Mutating a nanobody against a DUF488 family protein

The site poses a problem of mixed chemistry: exposed tryptophans lie among lysines and acidic residues, so a binder must cover greasy rings while giving the neighbouring charges a partner or leaving them in water. The target is a DUF488 family protein from a Solirubrobacterales bacterium. All structures and binding changes here are computed predictions, not experimental observations.

Target sequence: MDRIKTKRIYEEASPDDGLRVLVDRLWPRGVKKDRIDQWAKELAPSTELREEFHAHDFDFDEFRARYRVELEGKEDAMRALAAETDGTITLLYGLKDEKHNHAVILAGAMRDLAG

Starting nanobody: QVQLVESGGGSVQAGGSLRLSCAASGNTSTVLLMGWFRQAPGKEREGVAALRLVRGSTYYADSVKGRFTVSLDNAKNTVYLQMNSLKPEDTALYYCAAAGGGGKAYAFDPSFYEYWGQGTQVTVSA

The two are predicted to dock like this:
Amino acid sequence: MDRIKTKRIYEEASPDDGLRVLVDRLWPRGVKKDRIDQWAKELAPSTELREEFHAHDFDFDEFRARYRVELEGKEDAMRALAAETDGTITLLYGLKDEKHNHAVILAGAMRDLAG
Amino acid sequence: QVQLVESGGGSVQAGGSLRLSCAASGNTSTVLLMGWFRQAPGKEREGVAALRLVRGSTYYADSVKGRFTVSLDNAKNTVYLQMNSLKPEDTALYYCAAAGGGGKAYAFDPSFYEYWGQGTQVTVSA
Repeated sequence: MDRIKTKRIYEEASPDDGLRVLVDRLWPRGVKKDRIDQWAKELAPSTELREEFHAHDFDFDEFRARYRVELEGKEDAMRALAAETDGTITLLYGLKDEKHNHAVILAGAMRDLAG
Repeated sequence: QVQLVESGGGSVQAGGSLRLSCAASGNTSTVLLMGWFRQAPGKEREGVAALRLVRGSTYYADSVKGRFTVSLDNAKNTVYLQMNSLKPEDTALYYCAAAGGGGKAYAFDPSFYEYWGQGTQVTVSA
């Protein structure tokens, strides 16, 4: 059962989103807090990794590998987030690329902990 | 850039009531969780009650459930702690705290709260 979804923060909110969790380190521009249930900035990629990815335009597979290493130290935080609800969790991100972003990687890491 | 000021503390007899207030000012646009903590002499600081500002969910320590109620007045940017049926063991310095992150799992973990008030004293006599 796949209860962990991803959605861009600027897309319309839906009741089907369940618990809406922002996973960017920085608050996205123009977003009011009523769009977000929880801000899990501690699970976002480090500032260093985010800046290196944008500056060097390196492969998403390399970004995934490095971000997953960061997440190895955050297992307790991922489990705590998953335990906030038995229902759907929607990870919210600001980046335009809906397929290649950190929220997709985090969703996968959280699912791996469940399995 | 977020300032929290508690008020409403005082002395009461056991069985009495008090209402604490926490006025928030500054850049509160990213504050999603507010909580009340207390510290009695010789004891560690402990979580008492917390409230998610958007979802409205509330959390209480077992020792205060049914006696304390946390609430929010958005118009005044103020969180309240209504304390009823007070006991001498509720005597403590009460702190208001605020955070951008965290949820139920962190509601009573002081390390996840970014902003703190200076505290207001509550004294309950037998």

Residues are numbered sequentially along each chain, without an antibody numbering scheme. Initially, the binder's CDR1 loop lies against target Trp27, Lys33 and Trp39; CDR2 reaches Asp34, Asp37 and Glu84; and CDR3 meets Lys41, Ala80 and Glu84. Each mutant is made from the working design, the best binder so far, which changes only when a mutant improves on it.

1. Ala105 to Gly alters CDR3, where the alanine rests on target Ala80 and hydrogen-bonds through its backbone to Glu84. In the prediction, this mutant binds far less strongly than the working design. No reliable binding pose emerges. Glycine could make the same backbone bond, so added flexibility at this position may be the cost.

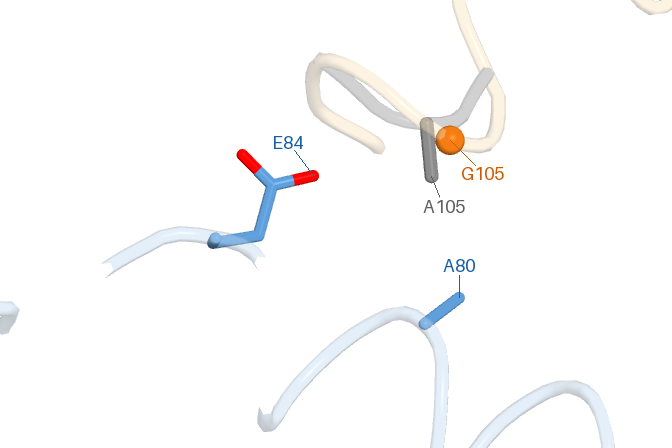
Binder Ala105 to Gly beside target Ala80 and Glu84, with the old side chain gray, the new residue orange and target residues blue. Dashes in these pictures mark polar contacts in a single prediction; the description keeps to bonds found in a majority of the models.

2. Leu32 to Phe comes with Gly103 to Lys. The leucine nestles against target Lys33, Gln38 and Trp39, while the glycine grazes Gln38 and Glu84. With both mutations, the modelled binder holds the target much less firmly. Its placement is uncertain. Either larger side chain might crowd the interface, but their effects cannot be separated.

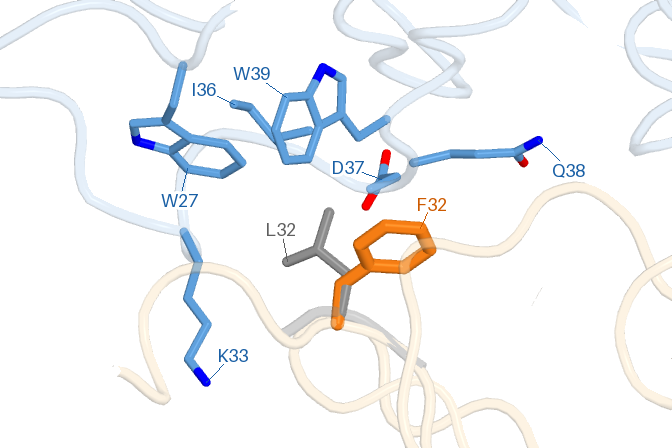
Leu32 to Phe, overlaid on the earlier pose, near target Lys33, Gln38 and Trp39.

3. Gly101 to Tyr puts a ring where CDR3 only brushes target Trp39. Against the working design, this mutant loses on predicted affinity. It has no dependable pose; perhaps the loop needs glycine's small size or backbone freedom here.

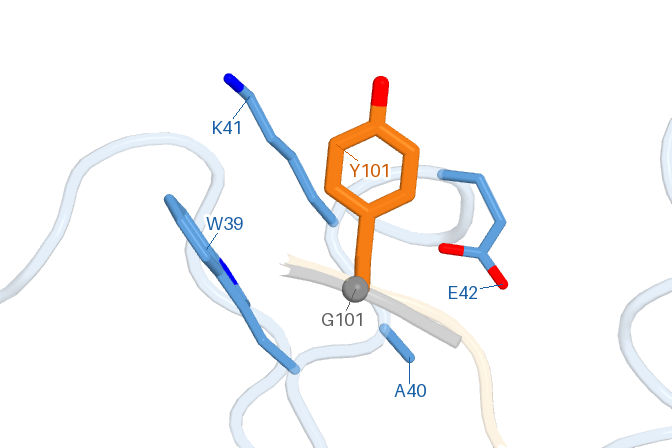
Gly101 to Tyr near target Trp39, Lys41 and Glu42.

4. Leu32 to Glu is paired with Phe112 to Leu. Leu32 lies against target Lys33, Gln38 and Trp39, and Phe112 hardly reaches Glu42. Under these mutations, computed affinity drops sharply. The complex cannot be placed with confidence. Burying a carboxylate against tryptophan is probably costly, though losing the phenylalanine could also unsettle CDR3.

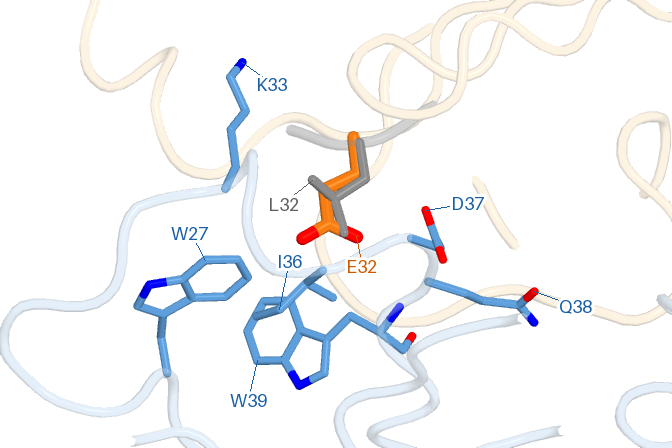
Leu32 to Glu, overlaid on the earlier pose, near target Lys33, Gln38 and Trp39.

5. Arg52 to Lys accompanies Gly100 to Leu. The arginine forms a salt bridge with target Glu84, and the glycine skims Trp39. Built from the working design, this mutant is predicted to be the weaker binder. Its contacts are unresolved. Lysine keeps the charge but has less reach and fewer hydrogen-bonding options; alternatively, leucine may fit poorly.

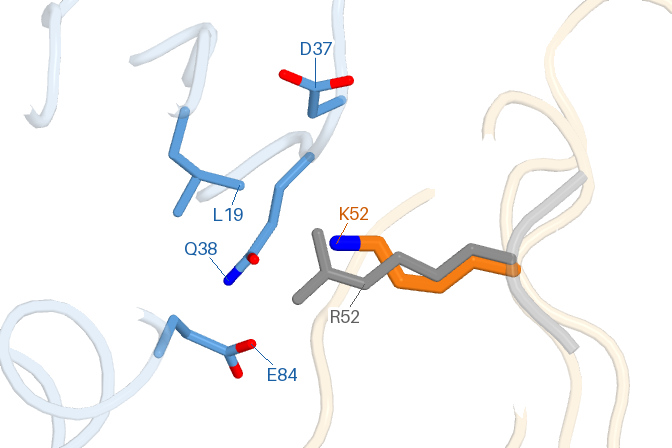
Arg52 to Lys near target Asp37, Gln38 and Glu84.

6. Arg55 to Lys changes a CDR2 residue that lies along target Leu19 and Asp37, forms a salt bridge with Asp37 and hydrogen-bonds to the Gly18 backbone. The result is a weaker predicted hit than the working design. No trustworthy pose is found, suggesting that positive charge alone cannot replace arginine's broad, flat guanidinium group.

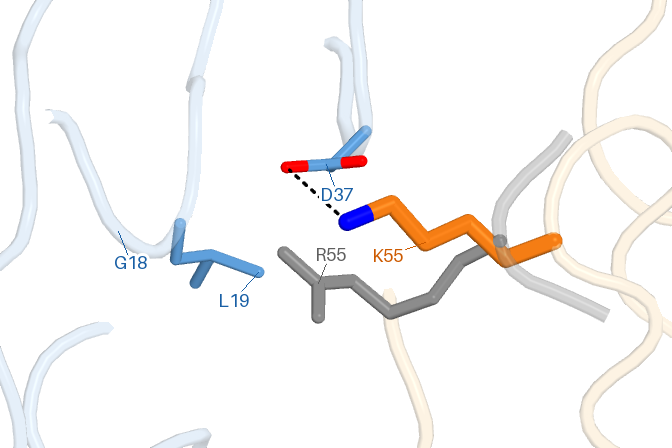
Arg55 to Lys beside target Gly18, Leu19 and Asp37.

7. Val31 to Ile is combined with Gly102 to Arg. The valine's backbone hydrogen-bonds to target Lys33, and the glycine lightly touches Gln38 and Trp39. This mutant seems, by computation, to bind far less strongly. Its pose is unsettled. Glycine to arginine is the more drastic change, but the pair cannot establish which matters.

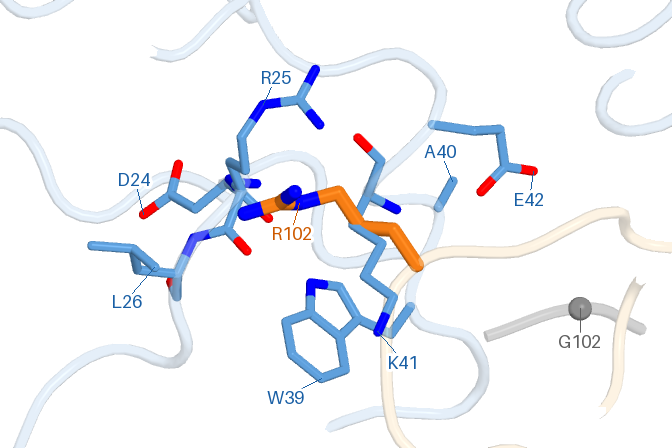
Gly102 to Arg, overlaid on the earlier pose, near target Arg25, Trp39 and Lys41.

8. Gly100 to Thr comes with Lys104 to Gly. Gly100 skims target Trp39, and Lys104 bonds to Glu84 through its backbone. With this pair, the modelled binder holds the target more firmly, and it becomes the working design. Thr100 packs against Trp39 and hydrogen-bonds to Lys41, while Gly104 keeps the backbone bond. Threonine's methyl and hydroxyl plausibly suit a ring beside a charge, though neither mutation is tested alone.

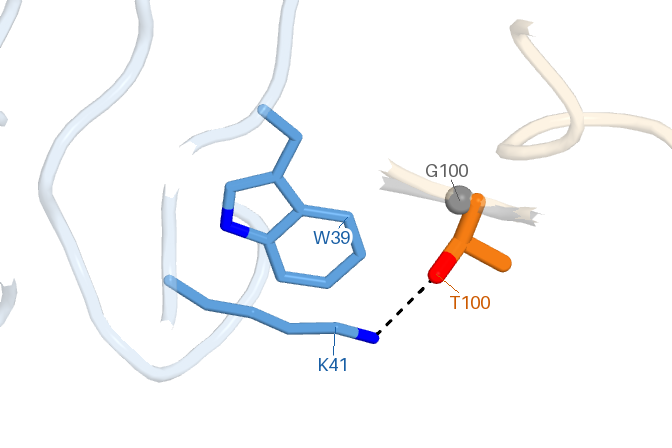
Gly100 to Thr beside target Trp39 and Lys41.

9. Arg55 to Phe replaces a residue that, in the updated design, rests on target Leu19 and Asp37 and forms a salt bridge with the latter. The mutant roughly ties on predicted affinity and is not kept. Phenylalanine retains both packing contacts without the salt bridge, so a flat hydrophobic face may compensate for the lost charge.

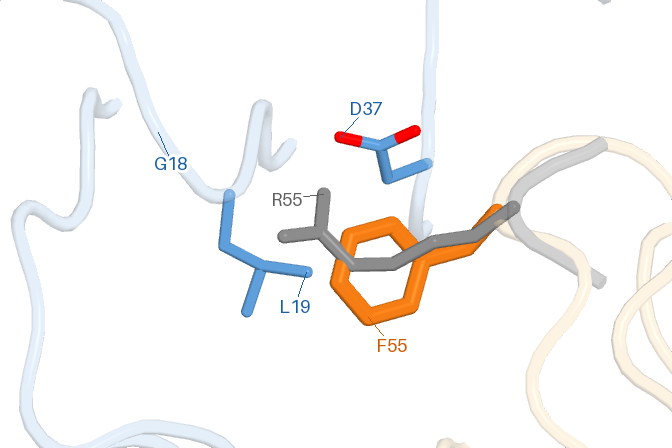
Arg55 to Phe beside target Gly18, Leu19 and Asp37.

10. Gly102 to Arg now appears alone, at the position grazing target Gln38 and Trp39. Computed affinity falls steeply. Again there is no credible pose, perhaps because the loop has no room for a long side chain. This mutation could by itself account for mutant 7, leaving the effect of Ile31 unknown.

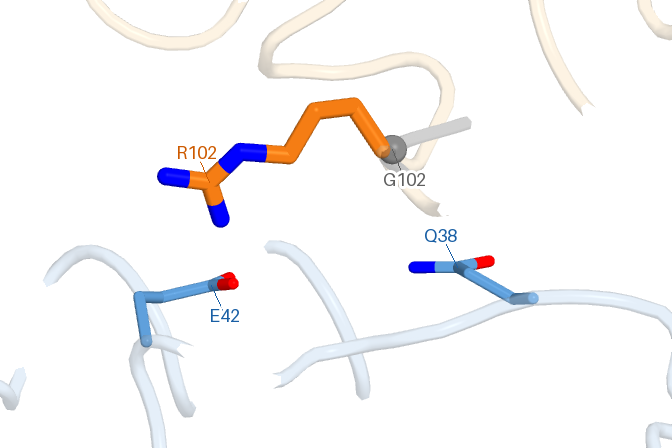
Gly102 to Arg near target Gln38 and Glu42.

11. Arg55 to Gln puts a neutral amide in place of the arginine that covers target Leu19 and pairs with Asp37. Relative to the working design, this is the weaker binder in the model. Glutamine makes only glancing contact with either residue, apparently supplying neither the salt bridge nor phenylalanine's packing.

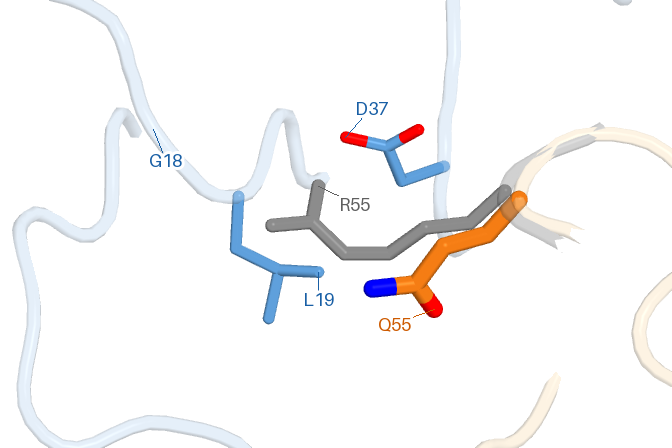
Arg55 to Gln beside target Gly18, Leu19 and Asp37.

12. Ser29 to Asp adds a negative charge to CDR1, where serine scarcely touches target Trp27 and Lys33. The mutant is a stronger predicted hit and becomes the working design. Aspartate's contacts are just as faint, so they do not explain the gain; longer-range attraction to Lys33 is one possibility.

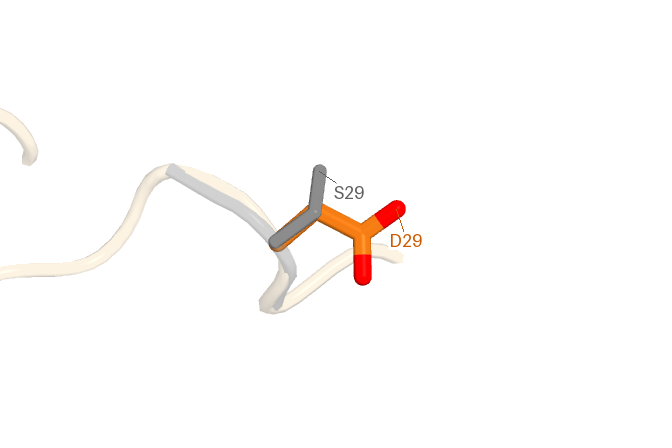
Ser29 to Asp, with no target residue close enough to be drawn.

13. Val54 to Ile enlarges a CDR2 side chain that sits against helical target residues Lys33 and Asp34. The model suggests that this mutant binds less strongly. Isoleucine keeps both contacts, but binder Arg52 loses a hydrogen bond to the target's Asp37 backbone. The extra carbon may nudge a closely fitted loop.

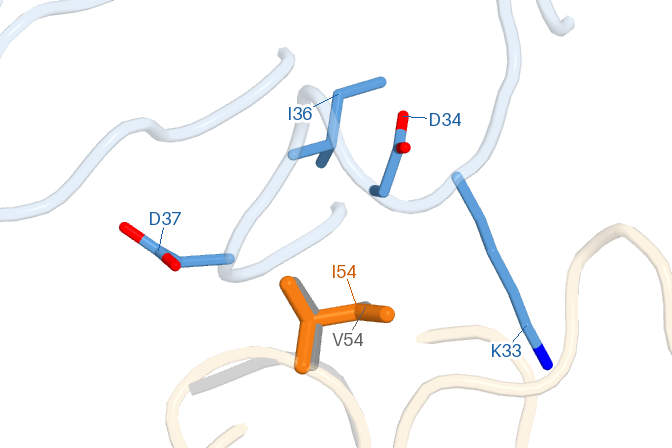
Val54 to Ile beside target Lys33, Asp34 and Asp37.

14. Tyr106 to His shrinks a CDR3 ring that brushes target Glu42, Ala77 and Ala80. With histidine, the binder is expected to hold the target more firmly, and this becomes the working design. His106 grazes only Glu42, and the contacts offer no clear explanation. Binder Arg52 loses its bond to the Asp37 backbone here too, so that loss alone probably does not explain mutant 13.

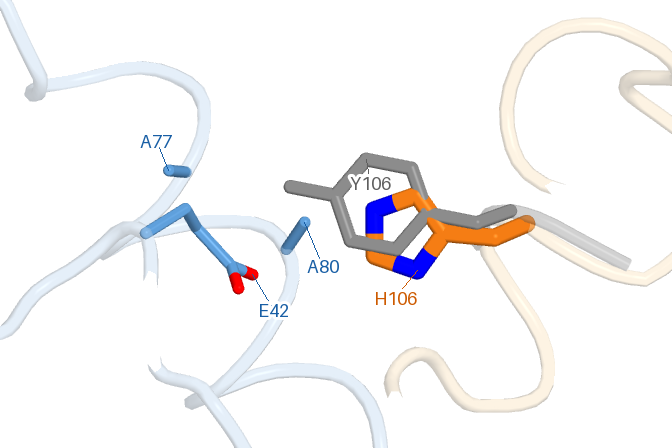
Tyr106 to His near target Glu42, Ala77 and Ala80.

15. Thr30 to Ser is paired with Val54 to Ile. The threonine touches target Trp27 and Trp39, and the valine sits against Lys33 and Asp34. This mutant loses heavily on predicted affinity. Ile54 retains its contacts, but Ser30 reaches only Trp27, and binder Leu32 also loses Trp39. Since Ile54 alone cost less in an earlier background, removing threonine's methyl probably adds to the penalty.

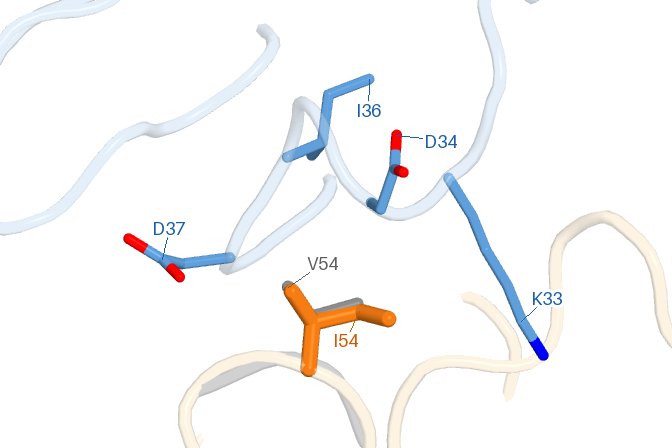
Val54 to Ile, in the double mutant, beside target Lys33 and Asp34.

16. Arg55 to Tyr replaces an arginine that currently bonds to the target's Gly18 backbone, covers Leu19 and pairs with Asp37. Modelled affinity goes down sharply. No pose is convincing. Phenylalanine was tolerated, so the added hydroxyl may be hard to accommodate, although the working design has also changed since that comparison.

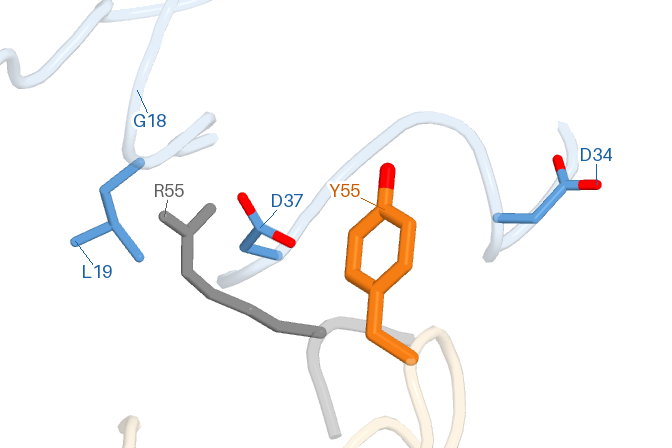
Arg55 to Tyr near target Gly18, Leu19, Asp34 and Asp37.

17. Val54 to Phe introduces a ring where valine meets target Lys33 and Asp34. This mutant is predicted to be much the weaker binder. Both contacts persist, and binder Arg52 regains its bond to the Asp37 backbone. However, binder Val31 loses its backbone bond to Lys33, and Arg55 lifts off Leu19. As with isoleucine, extra bulk seems to displace neighbours.

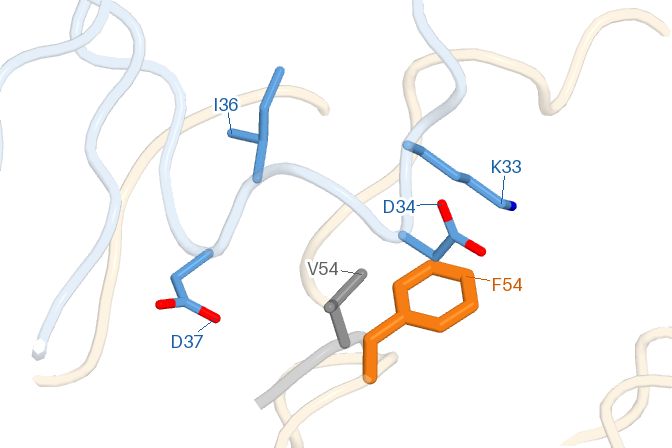
Val54 to Phe beside target Lys33, Asp34 and Asp37.

The best design overall is mutant 14, carrying Ser29 to Asp, Gly100 to Thr, Lys104 to Gly and Tyr106 to His. It is predicted to bind far better than the starting nanobody, with a confidently modelled interface.

Final sequence: QVQLVESGGGSVQAGGSLRLSCAASGNTDTVLLMGWFRQAPGKEREGVAALRLVRGSTYYADSVKGRFTVSLDNAKNTVYLQMNSLKPEDTALYYCAAATGGGGAHAFDPSFYEYWGQGTQVTVSA

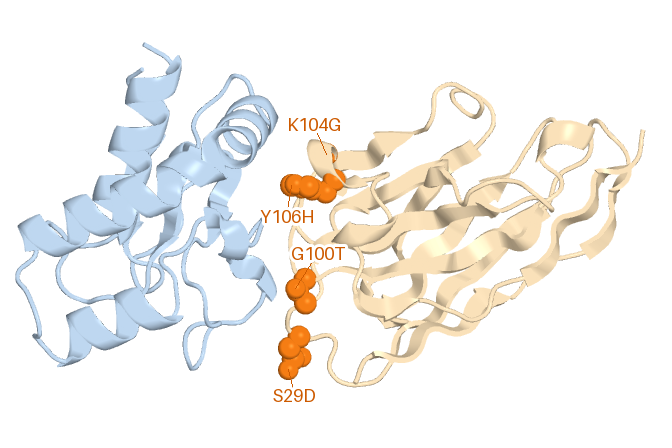
The final complex, with the target pale blue, the binder pale orange and side chains that differ from the start as orange spheres.

Against this target, the predictions favor compact side chains around its tryptophans: binder Thr30 on Trp27 and Trp39, Leu32 on Trp39, and Thr100 between Trp39 and Lys41. Around that patch, they favor keeping the backbone bonds from binder Thr28 and Val31 to target Lys33, and from Gly104 and Ala105 to Glu84. The salt bridges join binder Arg52 to Glu84, Arg55 to Asp37 and Glu114 to Lys41.

Binder position 55 appears to need a flat group, arginine or phenylalanine; lysine, glutamine and tyrosine all fare worse. Asp29 and His106 are favored at the rim for unclear reasons. The predictions argue against enlarging Val54, putting bulky residues at Gly101 or Gly102, and reducing Ala105 to glycine. They also suggest caution at Thr30, Leu32 and Arg52, although that evidence comes only from paired mutations.